Shaping a nanobody against a Solanum B3 domain protein

The surface this nanobody covers, on a B3 domain-containing protein from Solanum, is a patchwork of helix, strand and loop, with aromatic, small and charged side chains close together. Every structure and binding outcome here is computed, and none has been measured.

Target sequence: MSDQKEFLSLKKTFFYNFFPSKEEEEACKLNNTPYVVTRELIEIRDIYPPPKIDLENPWQIKIKITSYEVEAGALLIPYIETFEYILRYWTLDLAKILVNGCGVCVQVWDVTADSAPKKYEGERVYLWKLCNDDYALSCIELFNSSRLGVGDEIGLFWDPRSSNFMFKLLSQVKGVGPKTT

Starting nanobody: QVQLQESGGGLVQAGGSLRLSCAASGRISSSGPMGWFRQAPGKEREFVATVTGSGGLTVYADFVKGRFTLSRDNAKNMVYLQMNSLKPEDTAVYYCGANEYRGLFSPRGDADYWGQGTQVTVSS

Structure prediction before any mutation:
Amino acid sequence: MSDQKEFLSLKKTFFYNFFPSKEEEEACKLNNTPYVVTRELIEIRDIYPPPKIDLENPWQIKIKITSYEVEAGALLIPYIETFEYILRYWTLDLAKILVNGCGVCVQVWDVTADSAPKKYEGERVYLWKLCNDDYALSCIELFNSSRLGVGDEIGLFWDPRSSNFMFKLLSQVKGVGPKTT
Amino acid sequence: QVQLQESGGGLVQAGGSLRLSCAASGRISSSGPMGWFRQAPGKEREFVATVTGSGGLTVYADFVKGRFTLSRDNAKNMVYLQMNSLKPEDTAVYYCGANEYRGLFSPRGDADYWGQGTQVTVSS
């Protein structure tokens, strides 16, 4: 465990558009040639101290469950939150697998009940890129076991030390019983 | 028991279009995902596209984005794959898949039910 010397270095990973300089643009106009915008996935090291996960409120991603999520058995995570709170901790190679649409198997810990945390893993627990560039964390068993319904609010964060998601049911819609068996 | 019947395959020139259809029978409700996989000769079956039971969420393989459109008509128990801008690389047998329970397909082809497949051949 001292191999976990372990100041976690937080990195940002995103697609970056490289536009030509003004001089290059002007030269292209003068020569009647198209200029080139390149796009590549890059890794930017944060020059400030890494953000500390607030142990009293670590839920960086909060989701109000919709009917789409219940039906899909998946949590929908916006593009920005995926990059800011998940991919900044991933290696570039793994992030490329995800953003290229291959899907990445992940682990999820449900810690809603302090005394009975529950782990979800395996080939049916994965993060996928959607066609609108948002992401889905698919975990049907989590939805069934937690009996998640429309309007429930959940909290989610990526724990870079254990390389898994942490999940908590933050609130439940009043008077609505479990919808799944 | 769910039974799946694909149709709409055939021979088409590169750049052309085809529309695949998959009819599901024996299904009491449209709660589970449906979708398409394909298998070229000598290659493993690969994911193409999937849609949730309601039709509200669709996922495509990266190679497909922008060229194919998956849609679902629950009144007719049909799923359609509109394939545009076809390339010779799209030549394969296309299989319809369905799961009994809600969710999306795994990238590893975990469908509970499969159709017999329909051949798509794209000539150069």

Residues are numbered sequentially along each chain, not by an antibody scheme. Each design makes substitutions in the best nanobody so far, the parent sequence, and is compared with it. The starting nanobody has no reliable placement on the target.

The first design pairs V59T in CDR2 with P107G in CDR3, and the predicted verdict is an impaired binder. Threonine puts a hydroxyl where valine has a methyl, and glycine frees a backbone that proline restrains. Neither version docks convincingly, so contacts cannot explain the decline.

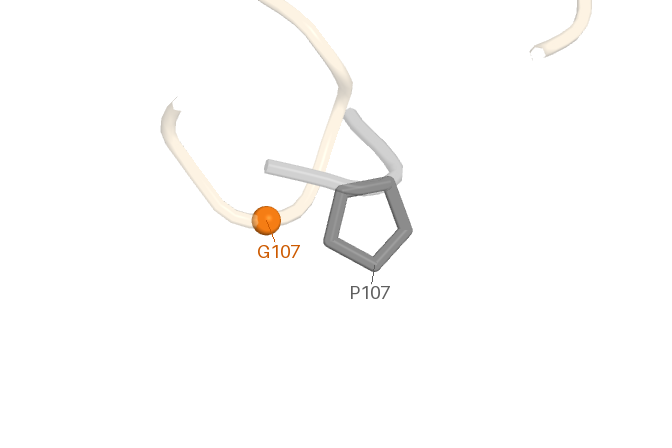
P107G, with the old binder laid onto the new pose, the old side chain gray and the new one orange; target residues, blue in these close-ups, are too distant to draw here. Here and below, any dashes link polar atoms that lie close in one sampled model; some don't hold up in repeat predictions, and the text doesn't count them.

The S31Y design looks like a step backward in predicted binding. A large aromatic ring replaces a small polar side chain in CDR1, but the nanobody's position remains uncertain, and no partner for the ring can be named.

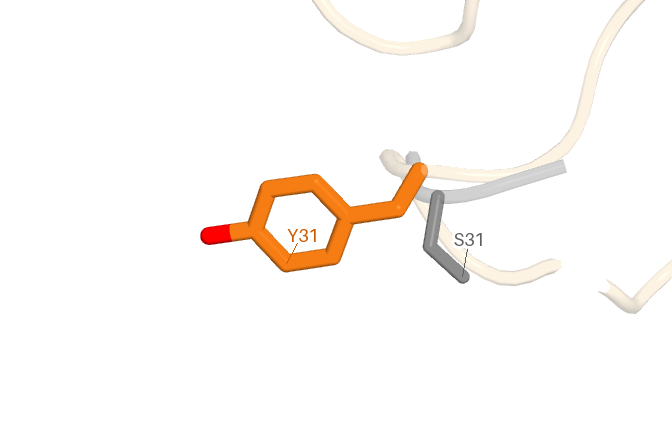
S31Y, with no target residue near enough to draw.

A quick look at S54R with L104Y suggests that the pair hurts modelled binding. CDR2 gains a long, positive side chain and CDR3 an aromatic one. With the pose still unresolved, neither can be singled out.

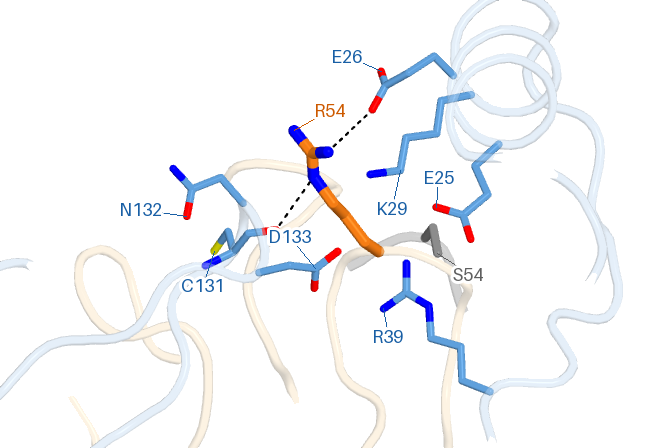
S54R, with the old binder laid onto the new pose, near target residues including E25, E26 and D133.

Introduce G103D and P107L, and what you get is a decline in predicted binding. In CDR3, a flexible glycine becomes an acid and a rigid proline becomes leucine. Either could reshape the loop, but there is no trustworthy interface to inspect. The starting nanobody remains the parent sequence.

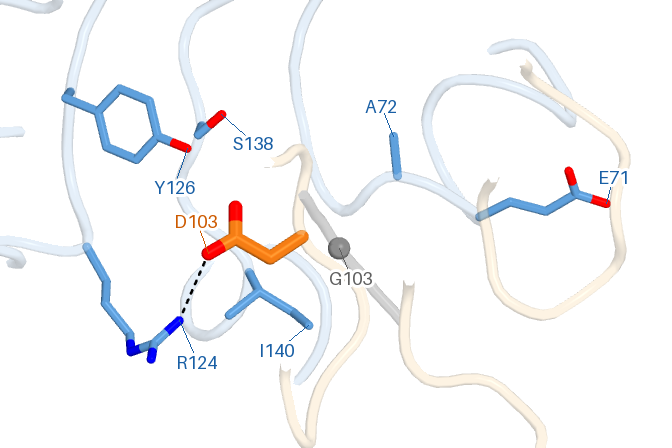
G103D beside target residues E71, A72, R124, Y126, S138 and I140.

The binder bearing G56A and F105L is predicted to stick to the target better than the parent sequence. A credible pose now appears. A56 in CDR2 rests against the target's Y68, while L105 in CDR3 just grazes the target's Y126 and W128. Alanine may steady its loop, and leucine may be easier to accommodate than phenylalanine, but this design cannot divide the credit. Both are carried forward.

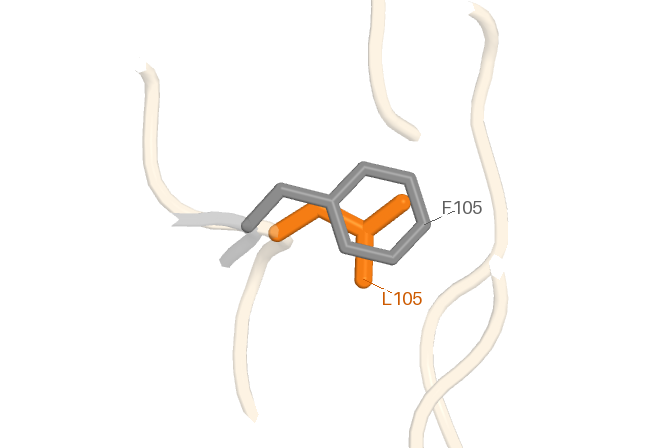
F105L, with no target residue within drawing range.

In silico, the D110L design's affinity improves over the parent sequence. The CDR3 aspartate only brushes the target's R124, whereas leucine settles against neighbouring E123. Removing a negative charge near a target glutamate plausibly helps, as might contact with that glutamate's carbon stem. L110 joins the parent sequence.

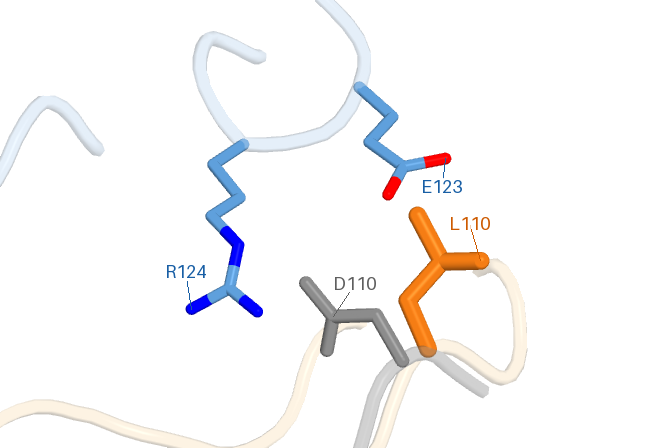
D110L beside target residues E123 and R124.

For R102H, the computed verdict is a weaker binder. This CDR3 arginine hydrogen-bonds to the target's V70 backbone and to N144, and lies against its T180. Histidine gives these up for contact with the target's E71, and the binder's T52 loses touch with target A72. The shorter side chain probably cannot span the same distance.

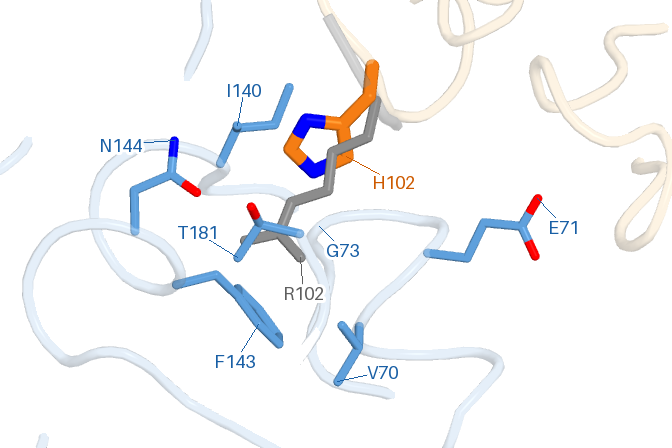
R102H among target residues including V70, E71, I140 and N144.

Honestly, S54I looks like a setback for predicted binding. S54 in CDR2 hydrogen-bonds to the target's E71 through both backbone and side chain. Isoleucine keeps the backbone bond but replaces the other with nonpolar contact, and the binder's L104 comes away from target W128. The carboxylate seems to prefer a hydroxyl partner here.

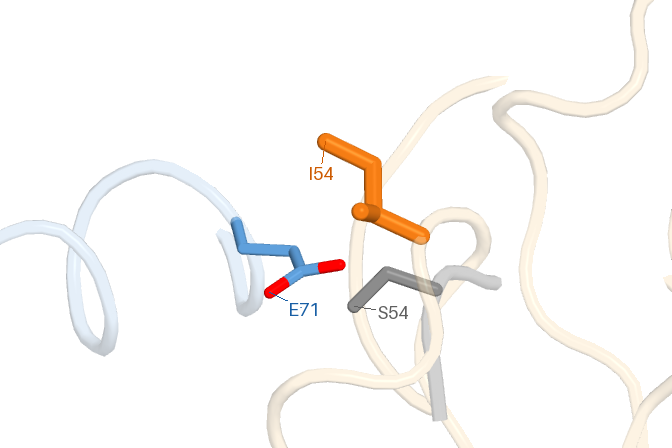
S54I beside target residue E71.

A quick pass on L57I suggests that it helps modelled binding. Leucine at this CDR2 position hardly reaches the target's A72, while isoleucine fits against its Y68 and E71. Branching closer to the backbone apparently suits this helical surface. Elsewhere, the binder's Y101 gains contact with target R124 and its R108 with target G103, although its T52 loses target A72. I57 is kept.

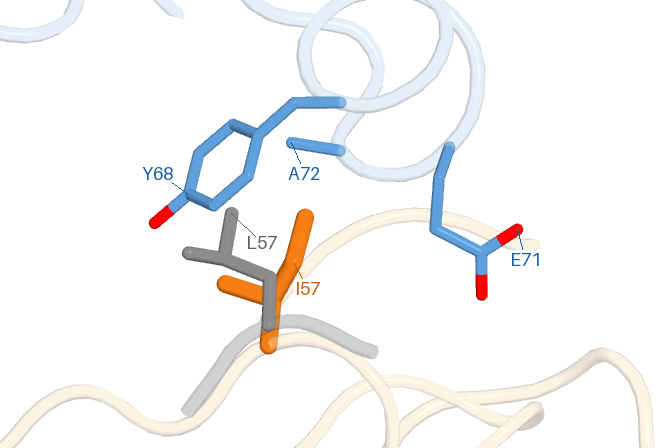
L57I beside target residues Y68, E71 and A72.

Introduce I28T and L110V, and the result is an improvement in predicted binding. Position 28 in CDR1 has no lasting target contact in either form, and V110 only skims the target's E123, which leucine meets more fully. The contacts do not explain the gain or show which substitution supplies it. Both enter the parent sequence.

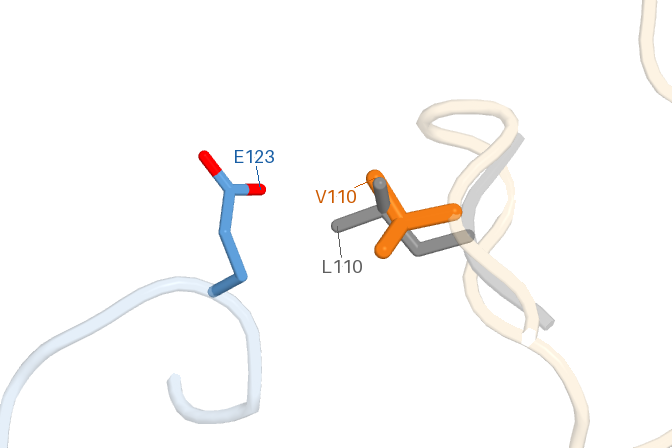
L110V beside target residue E123.

The binder bearing S106D and P107K is expected to hold the target far less well than the parent sequence. In the parent's CDR3, S106 lies on the target's Y126, and P107 nestles against its C102, Y126 and W128. After the change, no dependable pose remains. Proline stacks well on aromatic rings, and putting charges on this patch is probably costly, though the two effects cannot be separated.

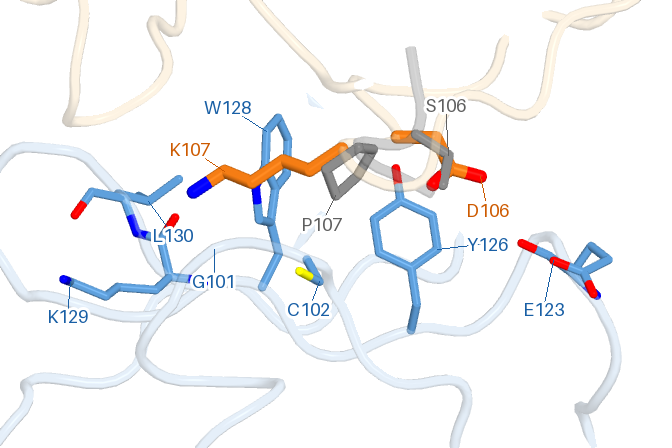
S106D and P107K, laid onto the earlier design's pose, near target residues including C102, Y126 and W128.

In silico, the L104I design's affinity falls sharply relative to the parent sequence. Both isomers sit in CDR3 against the target's A72 and W128, so their own partners do not explain the drop. The losses are elsewhere: the binder's framework residue F47 leaves target W128, and its Y101 leaves target R124. Moving the branch point may shift the loop and disturb the wider fit. The same swap that is favored at position 57 is costly here.

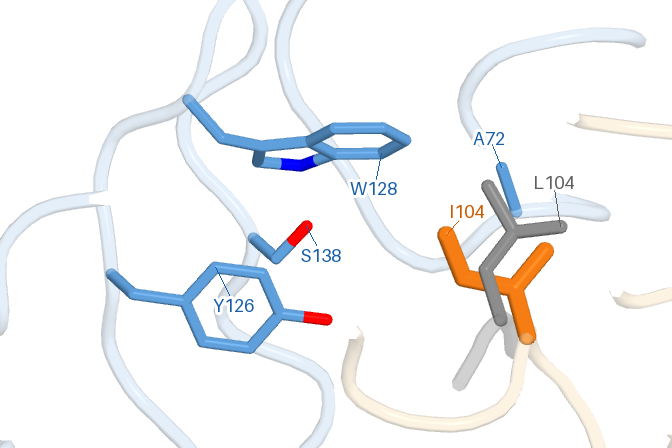
L104I beside target residues A72, Y126, W128 and S138.

Next is R102L, and the predicted verdict is an impaired binder. In the current parent sequence, arginine bonds to the target's V70 backbone and N144 while lying along its I140. Leucine cannot make those hydrogen bonds and scarcely reaches I140, and the binder's L104 loses target W128. Hydrophobicity alone seems insufficient here.

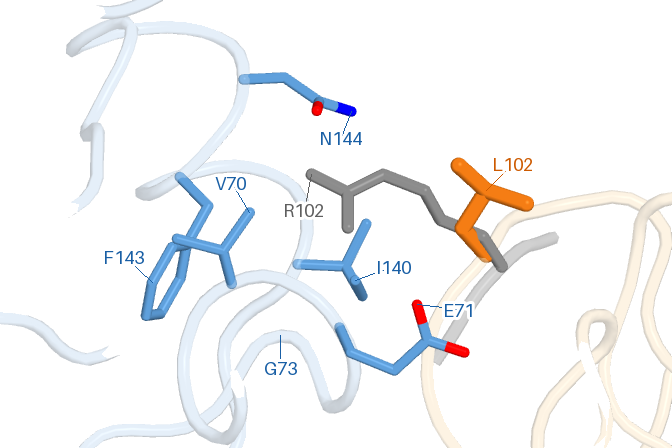
R102L among target residues including V70, I140 and N144.

The R108L design looks like a wash for predicted binding. This CDR3 arginine forms a salt bridge with the target's E123, hydrogen-bonds to its G103 backbone, and presses against its G103 and C105. Leucine retains the packing on G103 and adds target Y126. New nonpolar contact may offset the lost polar bonds, which must compete with water. The parent sequence keeps R108.

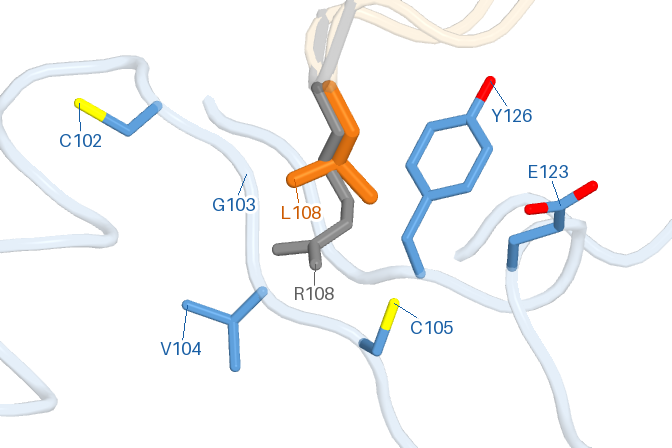
R108L among target residues including G103, C105, E123 and Y126.

On a quick pass, R102F seems neutral for modelled binding. Phenylalanine forfeits the hydrogen bonds to the target's V70 and N144 but sits against its G73 and I140. Taken with histidine and leucine, this suggests that the position needs enough reach or bulk to engage the target helix carrying I140 and N144, whether by hydrogen bonding or by packing. R102 stays.

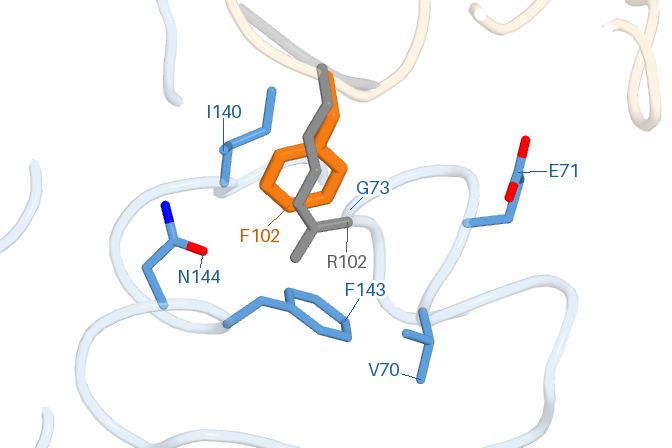
R102F among target residues including G73, I140 and N144.

Introduce L105F, and you get a large decline in predicted binding. Leucine only grazes the target's Y126 and W128, and the restored phenylalanine even makes a backbone hydrogen bond to Y126, so the contacts do not account for the loss. The ring may interfere with the shape of CDR3. This reversal supports the value of L105 in the present background, without revealing what G56A contributes.

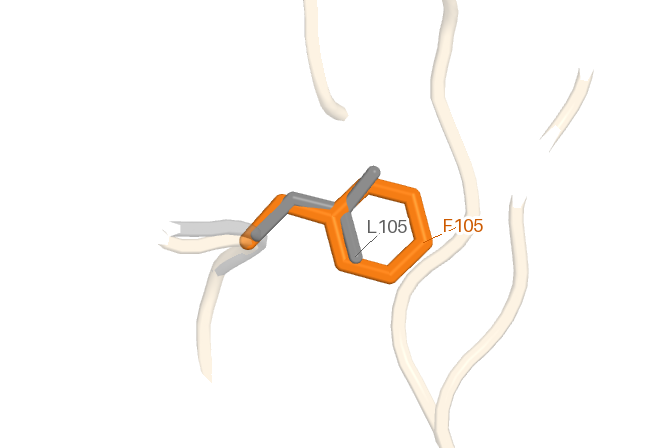
L105F, with no target residue close enough to show.

The best design overall carries I28T, G56A, L57I, F105L and D110V, the last reached by way of leucine. It is predicted to bind far better than the starting nanobody, with a confidently modelled interface.

Final sequence: QVQLQESGGGLVQAGGSLRLSCAASGRTSSSGPMGWFRQAPGKEREFVATVTGSGAITVYADFVKGRFTLSRDNAKNMVYLQMNSLKPEDTAVYYCGANEYRGLLSPRGVADYWGQGTQVTVSS

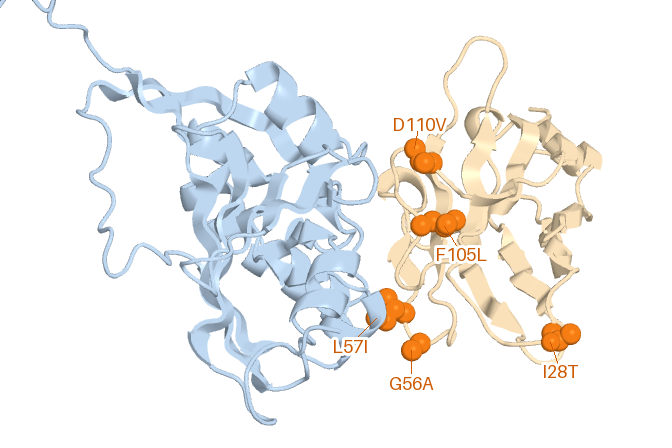
The final complex, with the target pale blue, the binder pale orange and the side chains that differ from the start as orange spheres.

The predictions favor a binder that covers the target's Y126 and W128 with well-fitting, uncharged side chains, supplied here by F47, V59, L104, S106 and P107. Against the target helix bearing Y68, E71 and A72, they favor isoleucine at binder position 57, with the hydroxyls of T52 and S54 serving the glutamate. Binder position 102 does best with arginine or phenylalanine, and 108 accepts arginine or leucine. The binder's Y101 on target R124 and its D62 salt bridge to target K129 complete the interface, though neither is tested by substitution.

The predictions also favor leucine at binder position 105 and a nonpolar residue over aspartate at 110. They argue against charging 106 and 107 together, isoleucine at 54 or 104, histidine or leucine at 102, and phenylalanine at 105. On this surface, a side chain's shape appears to matter as much as its hydrophobicity.